A methionine on a helix of the target, a DUF4248 domain-containing protein, lies at the center of the site engaged by a 78-residue minibinder. Aromatic side chains surround it, with polar and charged residues nearby.

Target sequence: MMPIIFDDEQLPKVKAYYKYELAEMYCVCTKTFSAWIHMYFEELQQFGYTKHTKLLRPEIVKFLFERLGEP

Starting binder sequence: SLANLSPRDRRIARRYARRFDRAADADDPSAISAGFRDLKRDMGASERQIEEFKRDIIRNGIGSLEAMAAFIESIRNQ

Predicted structure:
Amino acid sequence: MMPIIFDDEQLPKVKAYYKYELAEMYCVCTKTFSAWIHMYFEELQQFGYTKHTKLLRPEIVKFLFERLGEP
Amino acid sequence: SLANLSPRDRRIARRYARRFDRAADADDPSAISAGFRDLKRDMGASERQIEEFKRDIIRNGIGSLEAMAAFIESIRNQ
Repeated sequence: MMPIIFDDEQLPKVKAYYKYELAEMYCVCTKTFSAWIHMYFEELQQFGYTKHTKLLRPEIVKFLFERLGEP
Repeated sequence: SLANLSPRDRRIARRYARRFDRAADADDPSAISAGFRDLKRDMGASERQIEEFKRDIIRNGIGSLEAMAAFIESIRNQ
């Protein structure tokens, strides 16, 4: 049974984040986080992502929360 | 564990685990995504099975031999 969470402060807001910021939220180093999200590289490219991208736009962040689960 | 796989499947597991480990080390995003495409084709896996494997390797590491062996074993047991 999943707990019900009523406190919105426990859920991160969908906004732009630097890749290193998301890595910190998931408690991993940036290299590990990059490897995780690159499992979805073809989808990320549709949002304009490249291997040089450091700032992740809100639409990418929303996609990643849906695939990786929220941090 | 590897112990439940045939010798051929153990070789497949080791080959793919090393492939993913190298792709992650090389900072080469298309190599990682191609690895999953090739794994899906080679194992005849469904999209759901690949997504479950992706979540497992988040917990265990992208180049985890243990996670790869468990994935192959699950496919063989269907």

All structures here are computed, and every binding outcome is a prediction drawn from a modeled interface rather than a measurement.

In the starting design, target Met39 meets binder Ile32 and Phe36 from helix 2, and Lys54, Ile57 and Ile58 from helix 3. Helix 2 also covers target His38 and Phe41, helix 3 reaches target Trp36, Tyr40 and Arg67, and helix 1 contacts target Lys31. Each variant is built on and compared with the current lead, the best design so far.

## Variant 1: Pro29 to Leu

If Pro29 to Leu is introduced into the binder, binding is predicted to weaken. In helix 2, proline and leucine both rest against target His38, Phe41 and Lys51, so the contacts alone do not explain the loss. The starting design remains the current lead.

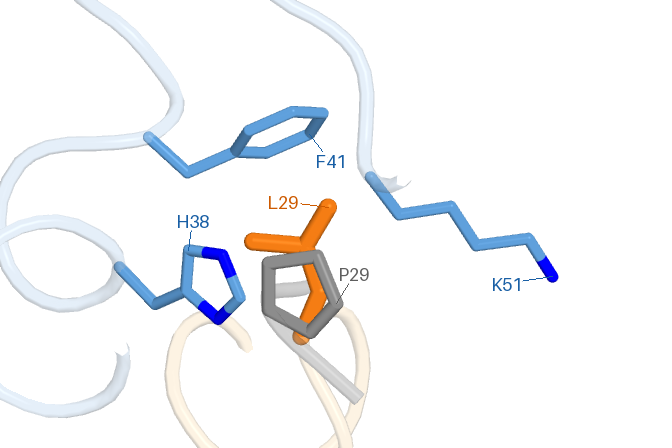
Pro29 to Leu, with the old side chain in gray, the new one in orange, and target His38, Phe41 and Lys51 in blue. The close-ups each come from a single predicted structure, whose polar contacts are dashed; the text goes by what most predictions agree on, which may be fewer bonds.

## Variant 2: Asp25 to Tyr

The Asp25 to Tyr variant is modeled as a worse binder than the current lead. Asp25, in helix 1, holds target Lys31 through a salt bridge and a backbone hydrogen bond, whereas tyrosine only grazes it. A neutral ring cannot replace the charge pairing, which probably contributes to the loss. Asp25 stays.

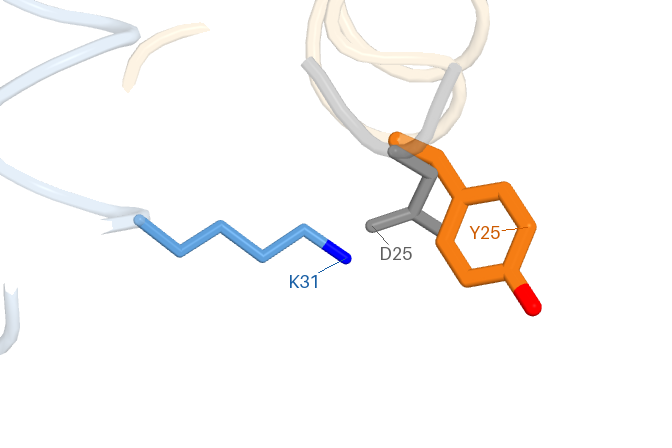
Asp25 to Tyr beside target Lys31.

## Variant 3: Ile58 to Tyr

If Ile58 to Tyr is applied to the binder, predicted binding drops sharply. Ile58, in helix 3, nestles against target Trp36 and Met39. The tyrosine cannot be placed reliably, so the idea that its rigid, polar-tipped ring fits poorly on this nonpolar patch is tentative. The edit is dropped.

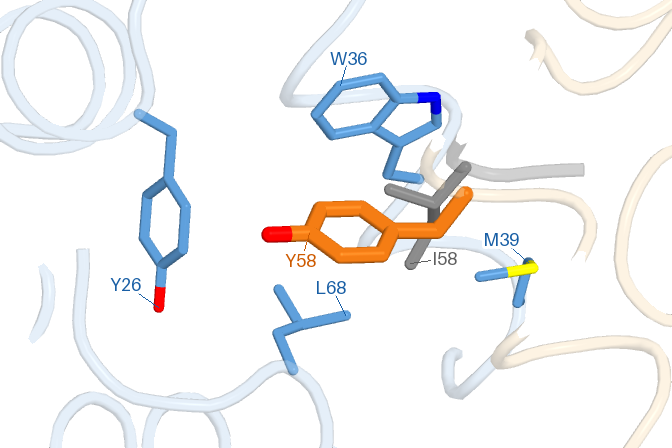
Ile58 to Tyr with target Tyr26, Trp36, Met39 and Leu68.

## Variant 4: Glu66 to Asp

In terms of computed binding, Glu66 to Asp is an improvement over the current lead. The edit shortens a side chain in binder helix 4 while keeping its negative charge. Neither residue makes lasting contact with the target, so the interface offers no direct explanation. Asp66 is carried forward.

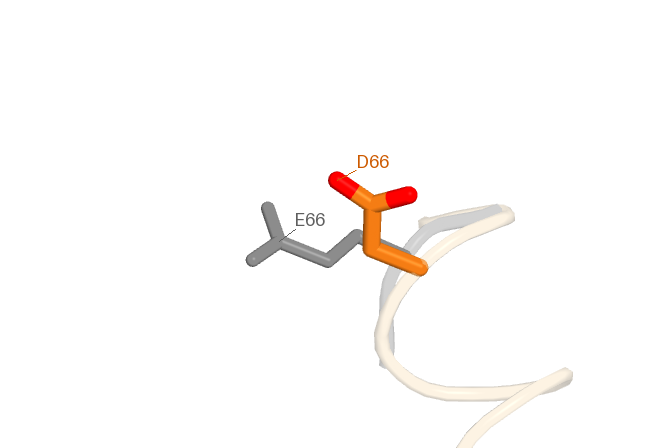
Glu66 to Asp, with no target residue near enough to be drawn.

## Variant 5: Lys54 to Phe

Lys54 to Phe appears to hurt predicted binding badly. From helix 3, the lysine lies along target Met39 and Tyr40 and hydrogen-bonds to the Met39 backbone. Phenylalanine keeps those neighbors and adds target Trp36 and Leu68, but loses the hydrogen bond. Binder Glu51 also lets go of target Tyr40, and binder Ile58 of target Met39. The extra nonpolar contact seems a poor trade for this network, and Lys54 stays.

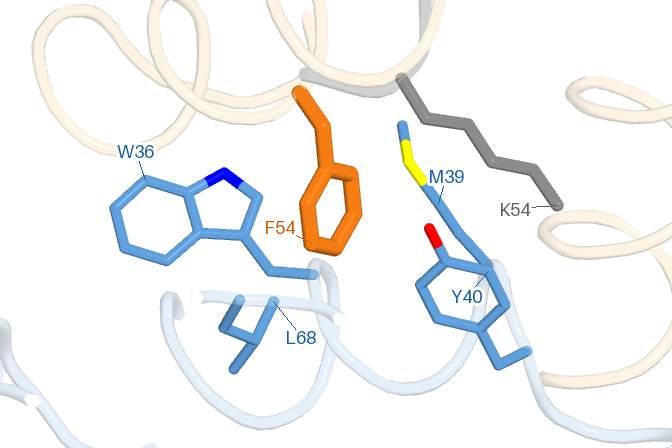
Lys54 to Phe among target Trp36, Met39, Tyr40 and Leu68.

## Variant 6: Pro29 to Ala

The Pro29 to Ala variant is expected to gain affinity for the target. Alanine still touches target His38 and Phe41, though no longer Lys51. Nearby, binder Asp27 gains a hydrogen bond to target Ser34, and binder Ser33 meets target Phe41. A small residue without proline's backbone constraint may let helix 2 and the preceding loop settle more favorably. Ala29 joins Asp66 in the current lead.

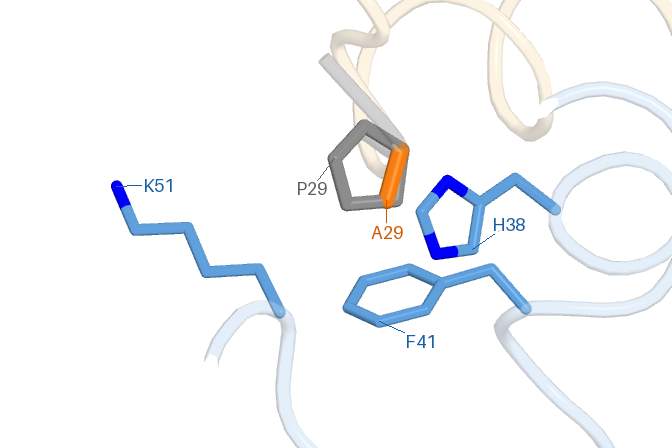
Pro29 to Ala with target His38, Phe41 and Lys51.

## Variant 7: Ile57 to Trp

Introducing Ile57 to Trp is predicted to weaken binding. The isoleucine in helix 3 leans on target Met39, while tryptophan finds no stable partner on the target. Its bulky, rigid ring may be awkward to accommodate here, and the edit is not kept.

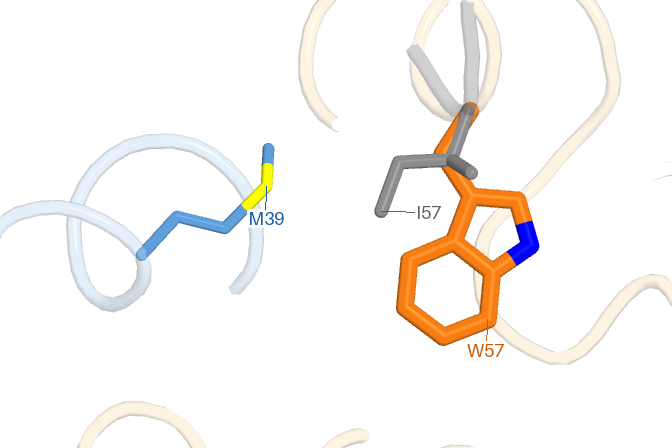
Ile57 to Trp near target Met39.

## Variant 8: Gln49 to Asn

The Gln49 to Asn variant is modeled as about as good a binder as the current lead. Neither amide at this helix 3 position consistently reaches the target, which fits the lack of effect from shortening it. Gln49 is retained.

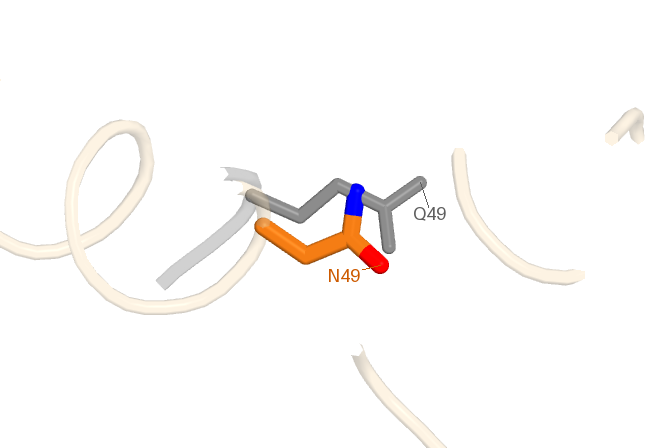
Gln49 to Asn, with no target residue close enough to show.

## Variant 9: Asp25 to Glu

When Asp25 to Glu is applied to the binder, computed binding goes down. Glutamate preserves the backbone hydrogen bond to target Lys31 but loses the salt bridge, despite carrying the same charge. Together with the tyrosine result, this suggests that the pairing needs an acid of aspartate's length. Asp25 stays.

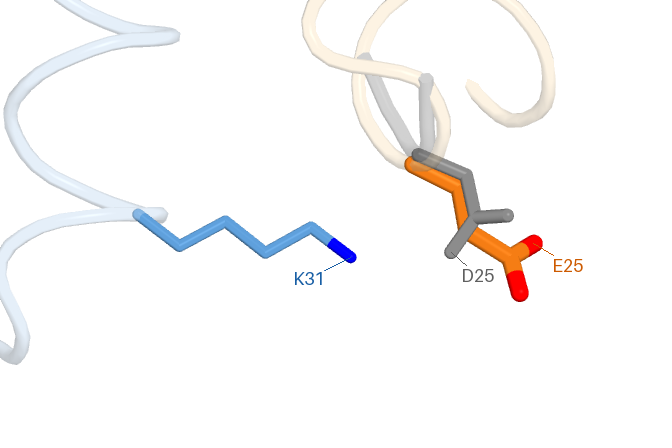
Asp25 to Glu beside target Lys31.

## Variant 10: Asp27 to Leu

For predicted binding, Asp27 to Leu is a large step backward from the current lead. The loop aspartate hydrogen-bonds to target Ser34 and His38. Leucine, similar in shape but nonpolar, rests against target Lys31 instead, and binder Ile32 loses touch with target Ala35. The hydrogen bonds probably help seat the loop and adjoining helix, and Asp27 is kept.

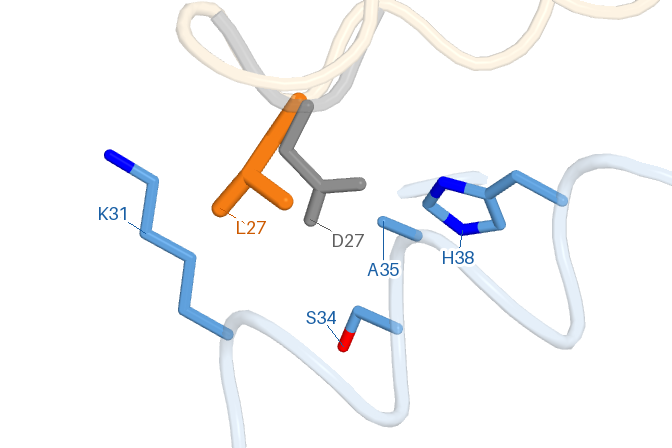
Asp27 to Leu with target Lys31, Ser34, Ala35 and His38.

## Variant 11: Ile32 to Tyr

Ile32 to Tyr looks very damaging to modeled binding. In helix 2, isoleucine fits against target Ala35, His38 and Met39, and tyrosine gives up Ala35. Binder Asp25 loses its salt bridge and hydrogen bond to target Lys31, while binder Ser33 shifts from target Phe41 to Glu42. The larger ring plausibly pushes this part of the binder out of place. The edit is discarded.

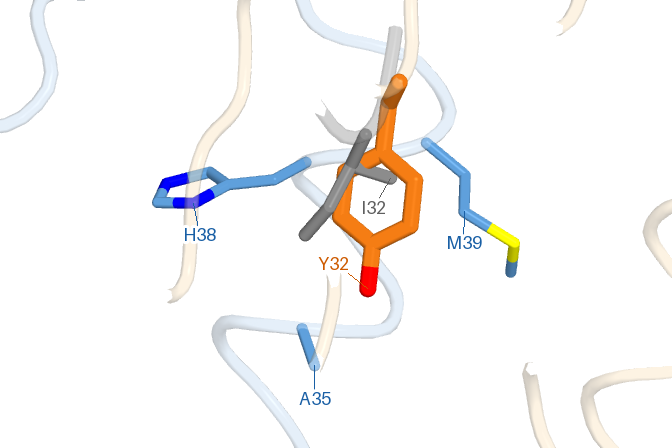
Ile32 to Tyr with target Ala35, His38 and Met39.

## Variant 12: Ile58 to Gly

The Ile58 to Gly variant is expected to lose a great deal of affinity. Where isoleucine covers target Trp36 and Met39, glycine merely brushes target Thr32 and Trp36. Binder Lys54 and Arg59 pick up contacts with target Trp36, as binder Ser30 does with target Phe41, but binder Asp25 and Asp27 lose their hydrogen bonds to the target. Removing the side chain likely leaves a gap that shifts the interface, and glycine may also loosen helix 3. Ile58 stays.

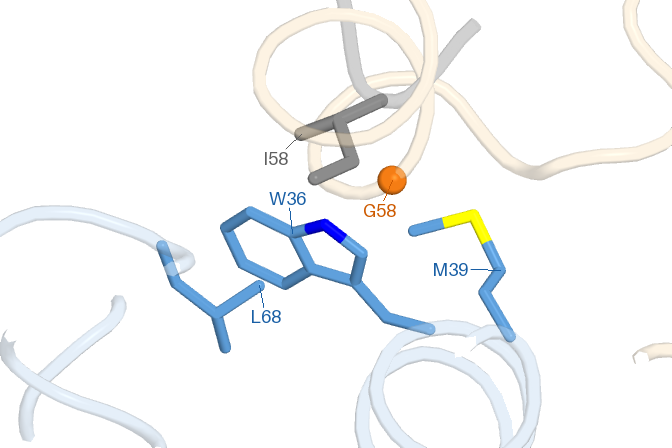
Ile58 to Gly with target Trp36, Met39 and Leu68.

## Variant 13: Ile57 to Met

If Ile57 to Met is introduced, binding is predicted to improve. Like tryptophan, methionine gives up the contact with target Met39, so that contact alone cannot explain either outcome. Elsewhere, binder Asp27 now presses against target Ser34, and binder Arg55 regains the hydrogen bond to the target Arg67 backbone seen in the starting design. A flexible, unbranched side chain may help indirectly by letting the helices settle. Met57 joins Ala29 and Asp66 in the current lead.

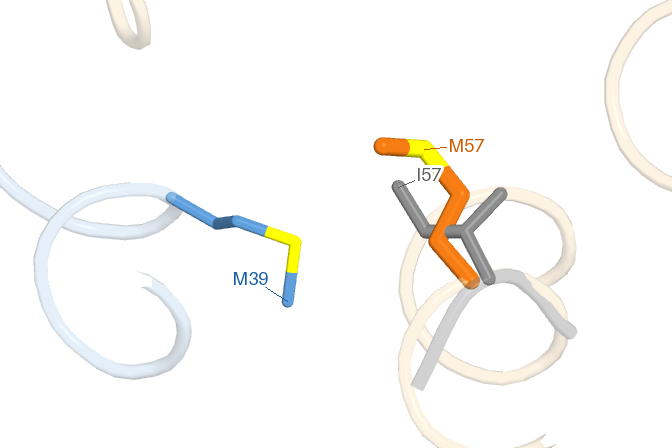
Ile57 to Met near target Met39.

## Variant 14: Ile62 to Met

The Ile62 to Met variant is computed to bind about as well as the current lead. The loop isoleucine touches target Ala35, Trp36 and Met39. Methionine keeps only Met39, and the bond from binder Arg55 to target Arg67 disappears. The contacts do not explain why these losses cost so little. Ile62 is retained.

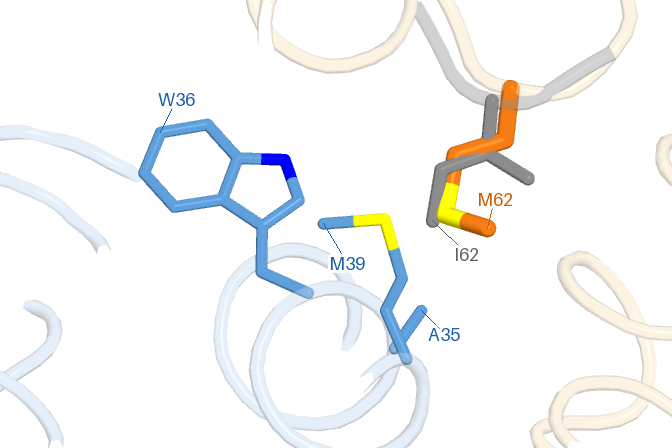
Ile62 to Met with target Ala35, Trp36 and Met39.

## Variant 15: Ala29 to Leu

With Ala29 to Leu applied, predicted binding falls steeply. Leucine reaches target Lys51 in addition to His38 and Phe41, and binder Ser33 gains contact with target Glu42. However, binder Asp25 loses its bonds to target Lys31, and binder Asp27 its hydrogen bond to target Ser34. Leucine also fares worse than proline here, suggesting that bulk at this position unsettles the neighboring interface. Ala29 stays.

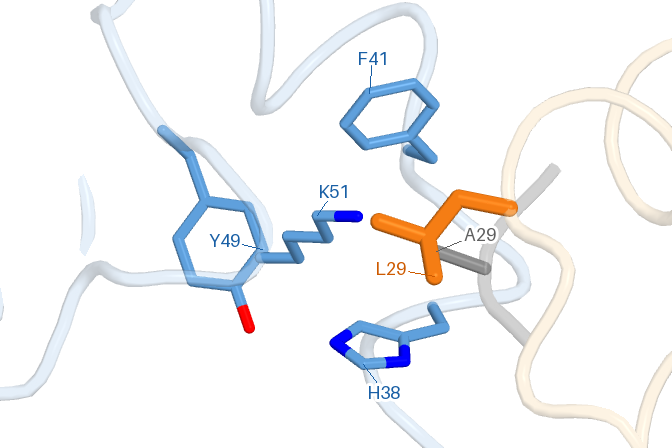
Ala29 to Leu with target His38, Phe41, Tyr49 and Lys51.

## Variant 16: Ile58 to Met

In terms of modeled binding, Ile58 to Met is neither a gain nor a loss. Methionine maintains the contacts with target Trp36 and Met39 and extends to Leu68. Set against tyrosine and glycine, it suggests that this patch suits a medium-sized nonpolar side chain. The current lead keeps Ile58.

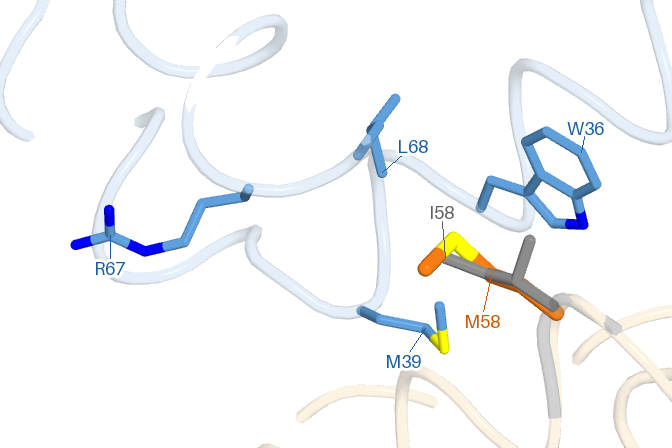
Ile58 to Met with target Trp36, Met39, Arg67 and Leu68.

## Variant 17: Ser30 to Lys

Ser30 to Lys seems neutral for predicted binding. From helix 2, either residue only skims target Phe41, so the added length and charge are probably accommodated in solvent. The edit is not carried forward.

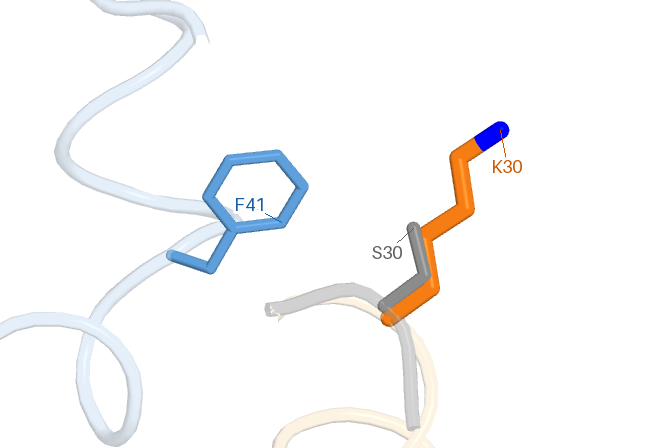
Ser30 to Lys near target Phe41.

## Variant 18: Asp27 to Gly

The Asp27 to Gly variant is expected to suffer a large loss of affinity. Without the carboxylate, the hydrogen bonds to target Ser34 and His38 vanish, leaving only a faint contact with His38. Binder Ile32 again parts from target Ala35. Since leucine and glycine fare alike, the missing polar group is a likelier cause than size. Asp27 stays.

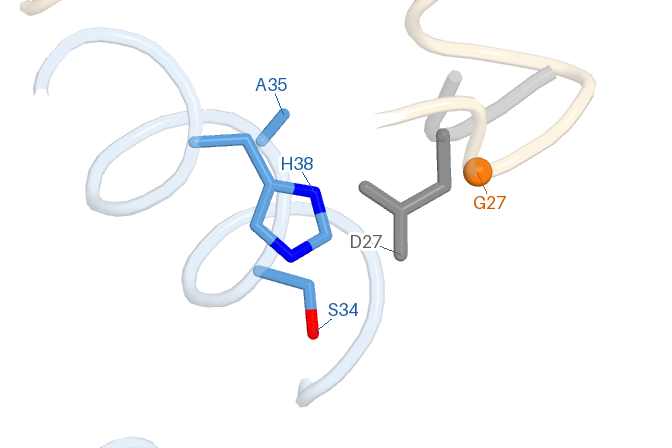
Asp27 to Gly with target Ser34, Ala35 and His38.

## Final design and site preferences

The best design overall combines Pro29 to Ala, Ile57 to Met and Glu66 to Asp. It is predicted to bind far better than the starting design, and its interface is modeled with confidence.

Final binder sequence: SLANLSPRDRRIARRYARRFDRAADADDASAISAGFRDLKRDMGASERQIEEFKRDMIRNGIGSLDAMAAFIESIRNQ

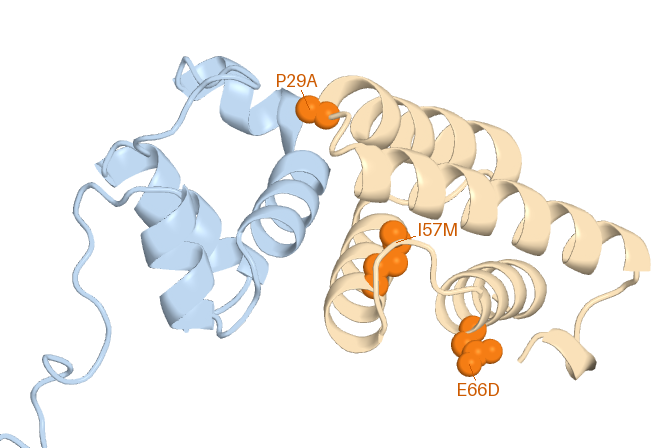
The final complex, with the target in pale blue, the binder in pale orange, and side chains that differ from the start as orange spheres.

The predictions favor a nonpolar core around target Met39, Ala35 and Trp36, built from moderately sized side chains: isoleucine at binder position 32, and isoleucine or methionine at 58 and 62. Binder Phe36 also contributes contact but is untested. Lysine is favored over phenylalanine at binder position 54, where it combines packing with a hydrogen bond to the target backbone.

Beside this core, the predictions favor precisely placed acids, with binder Asp25 paired to target Lys31 and binder Asp27 bonded to target Ser34 and His38. A small alanine at binder position 29 best suits target His38 and Phe41. Binder Met57 and Asp66 are favored without lasting target contact, while positions 30 and 49 tolerate the edits tried.

On the binder, the predictions argue against aromatic replacements at 25, 32, 54, 57 and 58, leucine at 29, glycine at 58, lengthening Asp25, and removing the acid from either 25 or 27.